The target is RNA polymerase subunit sigma-70, from Bacilli.

Target sequence: MPLIPELDEKKTIKNVKYFFEVEFPAIQNMAHVAYVDIKSPVISGMPSVHGVDNSNEEKLTAHAQAKDLLAKVLQSCSGLDREHRHVLELRYFKKLSWTAIEDLTGYNNTHNWERCNEALLQFSWAFADVEDLRVFKDSQKNE

Starting minibinder: MDELERILADPESSTMVQWAIEVFRDDLTPEQREEIFRLYKRVKKEGADPVEVVFLIFELVKENQ

Modelled complex:
Amino acid sequence: MPLIPELDEKKTIKNVKYFFEVEFPAIQNMAHVAYVDIKSPVISGMPSVHGVDNSNEEKLTAHAQAKDLLAKVLQSCSGLDREHRHVLELRYFKKLSWTAIEDLTGYNNTHNWERCNEALLQFSWAFADVEDLRVFKDSQKNE
Amino acid sequence: MDELERILADPESSTMVQWAIEVFRDDLTPEQREEIFRLYKRVKKEGADPVEVVFLIFELVKENQ
């Protein structure tokens, strides 16, 4: 019985890219919007016309969940070494072009691209207990 | 201007440092915010790894709990 099945790196990288390009920005937006609304202490002088309004409780819950997810992403990225973390940040958080990253780091585009893909794979292992983005190869082995 | 807001306003600051501040700023005392800012300036000046600032924030928040 194998302890760890073989990772499908290409598919795993694809999943991590989707997380950072699509899912994570949406979560950041929800955390920011909910946080701003909650921090505005409005003492309402206007009566509620239609029953109990639960939207503030939903915003507090969504804000807390988004804040927790941001902390988990931060913790997972903190486990990367400096070079991998830096390239990941430049590419996916600051959204720089590969040319701009080359200018900033002094490494060529191939080097930065390879370091970034390595960072995405390492992130997938660190983040697996929060959201498992890993894809494993089929168990078809020639014996 | 609050020391943490000075870090957030710095375009050269690490995104991870900015996130840690945004997540935890309400859990930090004024004295702790000054300590974080002092480390941030040293890390930036010396070219050290910004993750050191993130680890300090984690530790200070844990102490307050």
């Amino acid at each position: 019985m194998p302890l760890i099945p073989e990772l499908d790196e290409k598919k795993t990288i694809k999943n991590v890219k989707y997380f950072f390009e699509v899912e994570f920005p949406a979560i950041q937006n929800m955390a920011h919007v909910a946080y701003v609304d909650i921090k505005s202490p409005v003492i309402s002088g206007m009566p509620s016309v239609h029953g109990v309004d639960n939207s503030n409780e939903e915003k507090l819950t969504a804000h807390a969940q988004a804040k927790d997810l941001l902390a988990k992403v931060l913790q997972s990225c903190s486990g990367l070494d400096r070079e991998h973390r830096h390239v990941l940040e430049l590419r996916y958080f600051k959204k720089l072009s590969w040319t701009a990253i080359e200018d900033l780091t002094g490494y060529n585009n191939t080097h930065n691209w390879e370091r970034c893909n390595e960072a995405l794979l390492q992130f997938s292992w660190a983040f697996a207990d929060v959201e498992d983005l890993r894809v494993f190869k089929d168990s078809q082995k020639n014996e | 201007m609050d020391e943490l807001e000075r870090i957030l306003a710095d375009p050269e600051s690490s995104t991870m440092v900015q996130w840690a501040i945004e997540v935890f700023r309400d859990d930090l005392t004024p004295e702790q915010r000054e300590e974080i800012f002092r480390l941030y300036k040293r890390v930036k000046k010396e070219g050290a790894d910004p993750v050191e600032v993130v680890f300090l924030i984690f530790e200070l928040v844990k102490e307050n709990q």

All structures and outcomes here are computed predictions, untested by experiment.

## Trial 1: Asp49→Leu + Phe55→Val

Engagement of the target by the Asp49→Leu + Phe55→Val variant is predicted to fall far below that of the starting design, our baseline. In that design, the binder's loop residue Asp49 rests against target Arg82 and forms a salt bridge with target Arg85, while Phe55, in helix 4, lies against target Ser78. The variant cannot be placed reliably on the target, so its contacts are unknown. Losing a negative charge beside two arginines is a plausible cause, though either mutation could contribute.

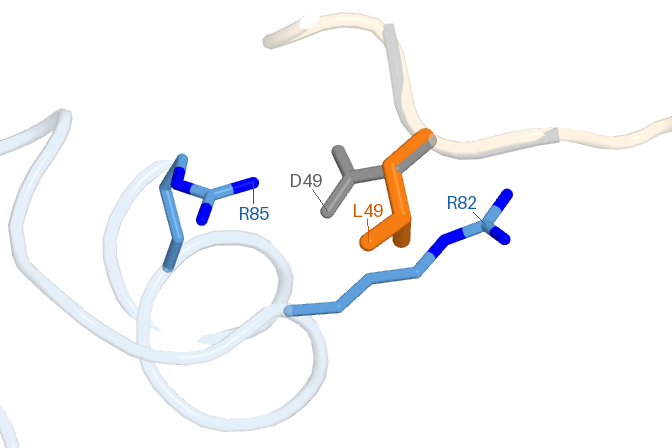
Asp49→Leu, with the variant laid onto the baseline's pose, the old side chain in gray, the new one in orange and target Arg82 and Arg85 in blue. The close-ups each come from a single predicted structure, whose polar contacts are dashed; the discussion ignores those that don't recur across predictions.

## Trial 2: Asp49→Gln

Asp49→Gln brings a steep decline from the baseline in predicted affinity. Again, no trustworthy pose emerges. Glutamine can hydrogen bond but cannot form a salt bridge, which suggests that polarity alone is a poor substitute for charge here.

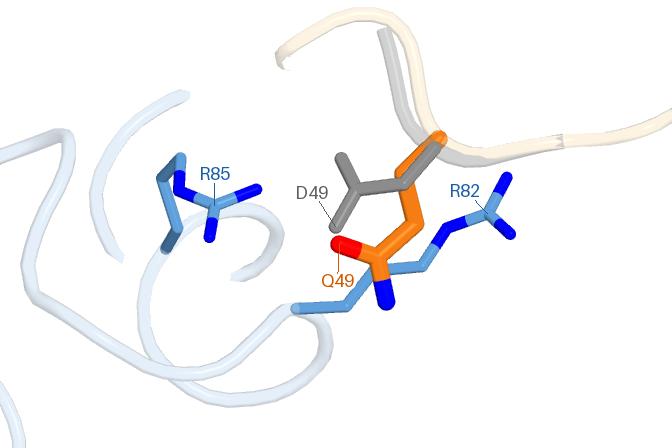
Asp49→Gln beside target Arg82 and Arg85, with the variant laid onto the baseline's pose.

## Trial 3: Thr15→Ser

The predicted outcome of Thr15→Ser is essentially no change in engagement. In helix 2, Thr15 touches target Glu89 and Phe93, hydrogen bonding to the glutamate through both backbone and side chain. Serine gives up the side-chain bond and the Phe93 contact but gains a hydrogen bond to target Lys94. The trade appears even, and threonine stays.

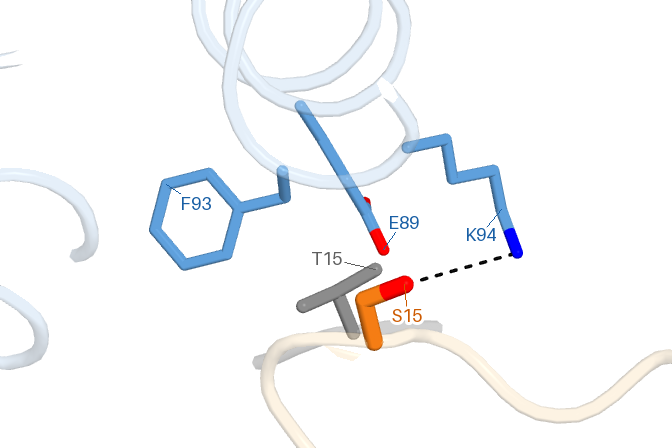
Thr15→Ser with target Glu89, Phe93 and Lys94.

## Trial 4: Met16→Leu

With Met16→Leu, predicted affinity stays about flat. Met16, also in helix 2, nestles among target Leu74, Cys77, Ser78 and Arg85. Leucine exchanges Ser78 for target Phe93 and keeps the rest, so one hydrophobic side chain seems to stand in for another in this setting. The baseline is unchanged.

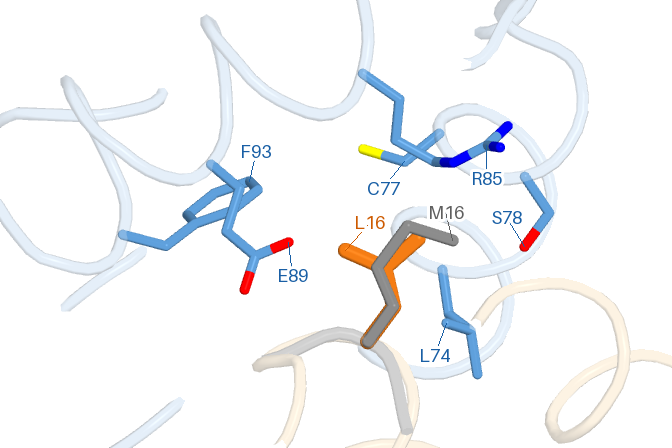
Met16→Leu among target Leu74, Cys77, Ser78, Arg85 and Phe93.

## Trial 5: Trp19→Leu

The Trp19→Leu variant has higher predicted affinity than the baseline. From helix 2, tryptophan leans on target Phe24 and Phe93. Leucine keeps the first, leaves the second and reaches target Gln28, Leu70 and Leu74. The smaller side chain may settle into this largely hydrophobic patch more easily than a broad, rigid ring. This variant becomes the baseline.

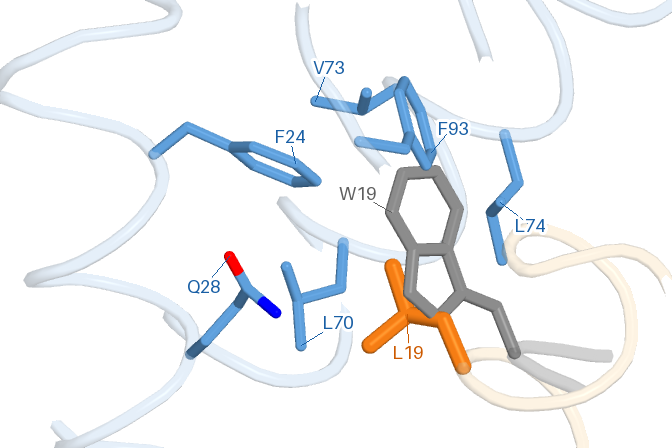
Trp19→Leu among target Phe24, Gln28, Leu70, Val73, Leu74 and Phe93.

## Trial 6: Met16→Gln

Here the binder carries Met16→Gln and is predicted to underperform the baseline in binding. With Leu19 in place, Met16 contacts target Leu74, Cys77, Arg85, Glu89 and Phe93, and its backbone hydrogen bonds to Glu89. Glutamine loses touch with Cys77 and Glu89. Although similar in length, its polar side chain probably suits this greasy pocket less well, and methionine stays.

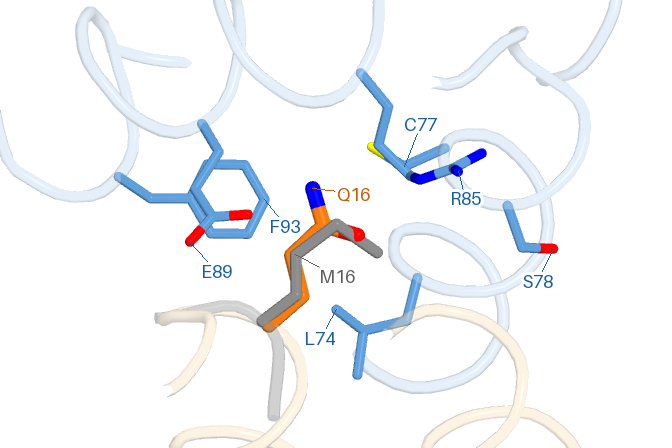
Met16→Gln among target Leu74, Cys77, Arg85, Glu89 and Phe93.

## Trial 7: Asp49→Gln

Predicted engagement wanes when Asp49→Gln is made in the Leu19 baseline. Glutamine still lies against target Arg82, but the salt bridge to target Arg85 becomes a hydrogen bond. The binder's neighboring Ala48 also loses its backbone bond to Arg82. The penalty is milder than in trial 2, yet again points to the value of a negative charge. Aspartate is retained.

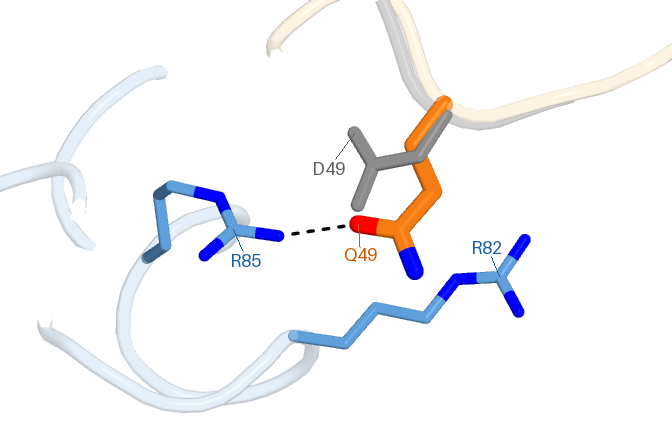
Asp49→Gln beside target Arg82 and Arg85, with the old binder laid onto the new pose.

## Trial 8: Ser13→Ile + Phe55→Gln

The outcome of Ser13→Ile + Phe55→Gln is an improvement in predicted engagement. Loop position 13 has no lasting target contact before or after, and Gln55 only grazes target Ser78, where phenylalanine rested. Elsewhere, binder Leu19 shifts from target Phe24 to Phe93, and binder Thr15 loses its side-chain hydrogen bond to target Glu89. These contacts do not explain the gain, and neither mutation can be credited alone. Both enter the baseline.

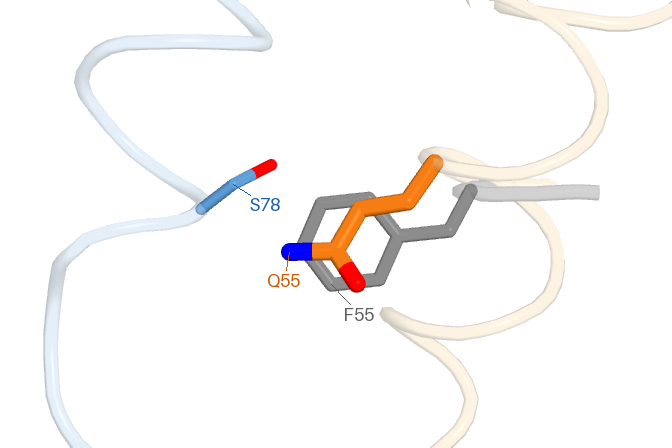
Phe55→Gln beside target Ser78.

## Trial 9: Ser14→Arg + Gln18→Val

With Ser14→Arg + Gln18→Val, predicted affinity goes down. The binder's loop residue Ser14 hydrogen bonds to target Glu89, whereas arginine forms a salt bridge with it and also touches target His86. Position 18, in helix 2, makes no consistent contact either way. The added interactions leave the decline unexplained, and the pair is dropped without showing which mutation is responsible.

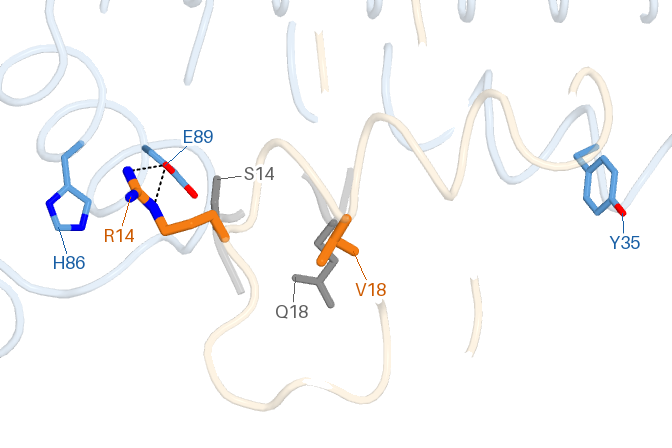
Ser14→Arg + Gln18→Val with target Tyr35, His86 and Glu89.

## Trial 10: Met16→Leu

Made in the current baseline, the Met16→Leu variant has lower predicted affinity. Leucine touches the same target residues as methionine, but the backbone hydrogen bond to target Glu89 disappears. Met16 had no such bond to lose in trial 4, which may be why the same swap was neutral there. Methionine is kept.

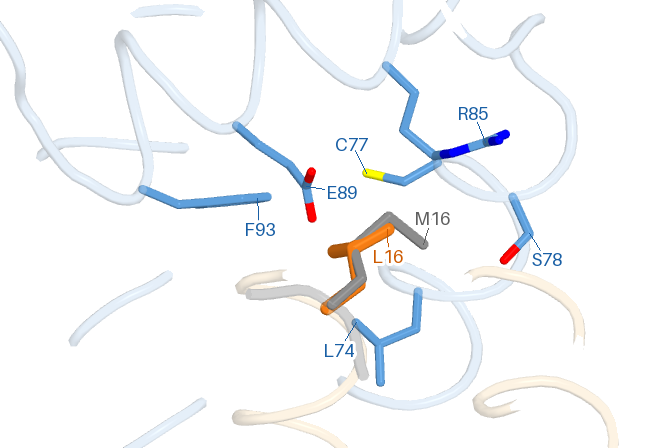
Met16→Leu among target Leu74, Cys77, Arg85, Glu89 and Phe93.

## Trial 11: Phe58→Leu

The binder carrying Phe58→Leu is predicted to outperform the baseline in binding by a wide margin. Both side chains reach from helix 4 to target Ala71, Leu74 and Gln75, but binder Gln55 now settles against target Ser78. Perhaps the smaller leucine lets the helix seat more snugly, although the contacts alone hardly account for so large an effect. Leu58 joins the baseline.

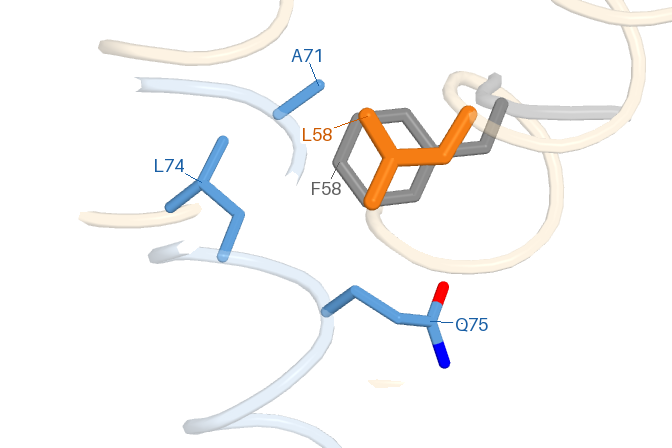
Phe58→Leu against target Ala71, Leu74 and Gln75.

## Trial 12: Asp49→Glu

Engagement by the Asp49→Glu variant is predicted to remain about the same. Glutamate keeps the salt bridge to target Arg85 and adds one to Arg82, while binder Gly47 and Ala48 lose their backbone hydrogen bonds to Arg82. The longer acid seems to supply the charge at some cost to the loop's fit. Aspartate stays.

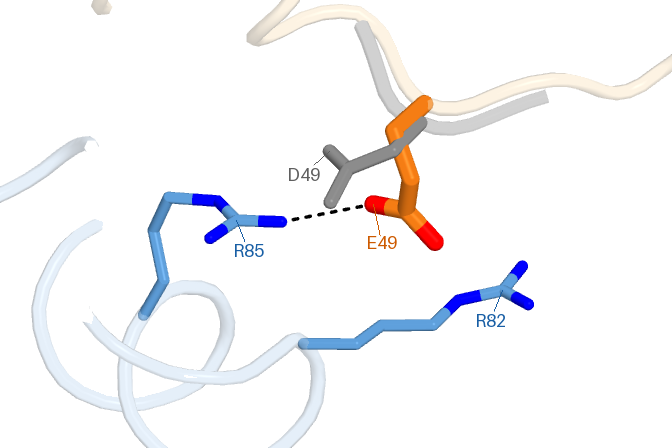
Asp49→Glu beside target Arg82 and Arg85.

## Trial 13: Ala48→Asp + Pro50→Ser

Ala48→Asp + Pro50→Ser shows no real departure from the baseline in predicted affinity. Loop position 48 still holds target Arg82 through its backbone, and the new acid adds no salt bridge. In helix 4, Pro50 only brushes that arginine, and serine makes no stable contact. Binder Thr15 gains contact with target Lys94, while binder Ser14 and Gly47 lose their hydrogen bonds to the target. These shifts may roughly cancel, and neither mutation is kept.

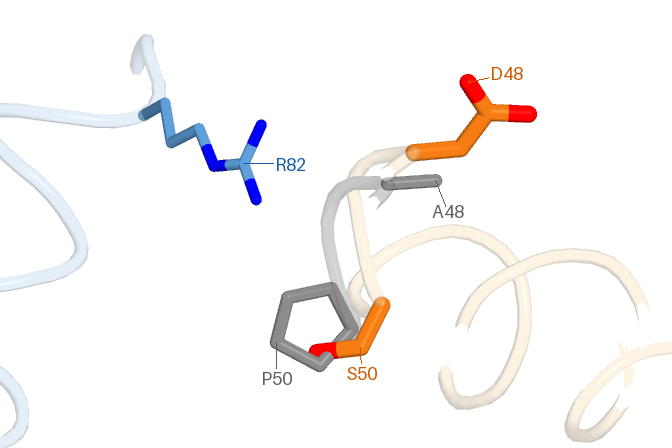
Ala48→Asp + Pro50→Ser near target Arg82.

## Trial 14: Met16→Lys

The outcome of Met16→Lys is a large loss of predicted engagement. Lysine keeps most of methionine's neighbors, forms a salt bridge with target Glu89 and hydrogen bonds to the backbone of target Arg85, but its own backbone bond to Glu89 is gone. Taking a charged group out of water and into a partly hydrophobic pocket probably costs more than the new bonds repay. The baseline stands.

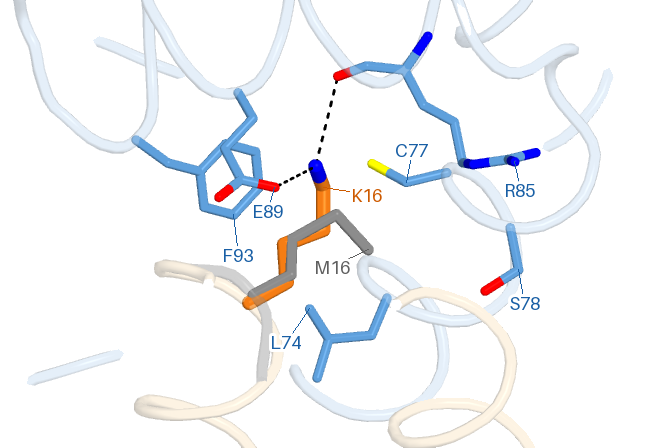
Met16→Lys among target Leu74, Cys77, Arg85, Glu89 and Phe93.

## Trial 15: Met16→Val + Gln55→Ser

With Met16→Val + Gln55→Ser, predicted affinity drops sharply. Valine no longer reaches target Cys77 or Phe93, and serine falls short of target Ser78. Binder positions 14, 15 and 16 all lose their hydrogen bonds to target Glu89, and binder Leu19 moves from target Phe93 back to Phe24. Shortening both side chains appears to loosen the interface, though their shares cannot be separated. Neither is carried forward.

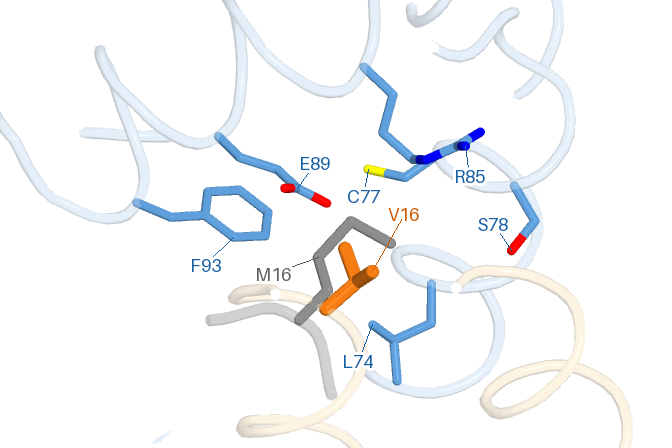
Met16→Val among target Leu74, Cys77, Arg85, Glu89 and Phe93.

## Trial 16: Ala20→Gly

The Ala20→Gly variant has predicted affinity similar to the baseline's. Either residue at this helix 2 position only skims target Leu74, so alanine's methyl group probably adds little to the interface. Alanine stays.

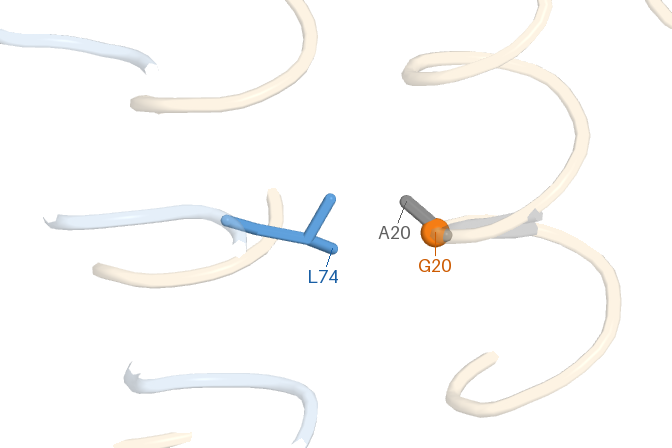
Ala20→Gly near target Leu74.

## What this target wants from a binder

The best design of the series comes from trial 11 and carries Ser13→Ile + Trp19→Leu + Phe55→Gln + Phe58→Leu. Its predicted binding is far better than the starting design's, and its interface is modelled with confidence.

Final sequence: MDELERILADPEISTMVQLAIEVFRDDLTPEQREEIFRLYKRVKKEGADPVEVVQLILELVKENQ

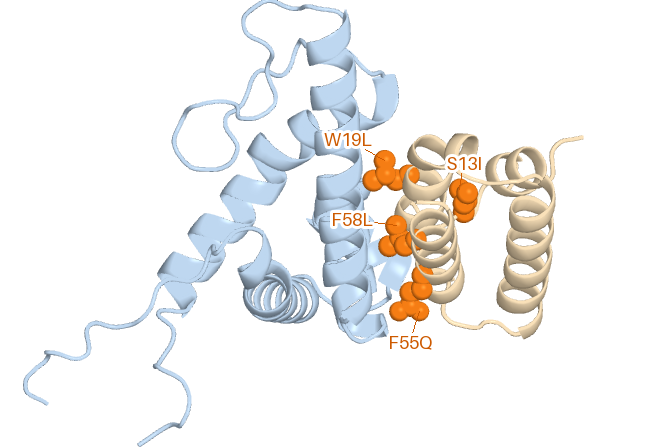
The final complex, with the target in pale blue, the binder in pale orange and side chains that differ from the start as orange spheres.

The predictions favor medium-sized hydrophobic side chains at the center of the interface. Methionine suits binder position 16, among target Leu74, Cys77 and Phe93, and leucine at best matches it. Leucine is preferred to the starting aromatics at position 19, against target Leu70 and Phe93, and at position 58, against target Ala71, Leu74 and Gln75. The binder's Val23, Phe24 and Val51 extend the packing, and its Asp27 pairs with target Lys67, though no trial varies them.

Around that center, the predictions favor an acid, aspartate or glutamate, at position 49 to meet target Arg82 and Arg85, along with hydrogen bonds from binder positions 14 to 16 to target Glu89. Ile13 and Gln55 are supported only as a pair.

The changes to avoid are neutralizing position 49, placing a polar or charged side chain at 16, and restoring the bulky rings at 19 or 58. An extra salt bridge is not enough reason to keep a mutation: none of the variants that add one at the mutated position improves predicted binding.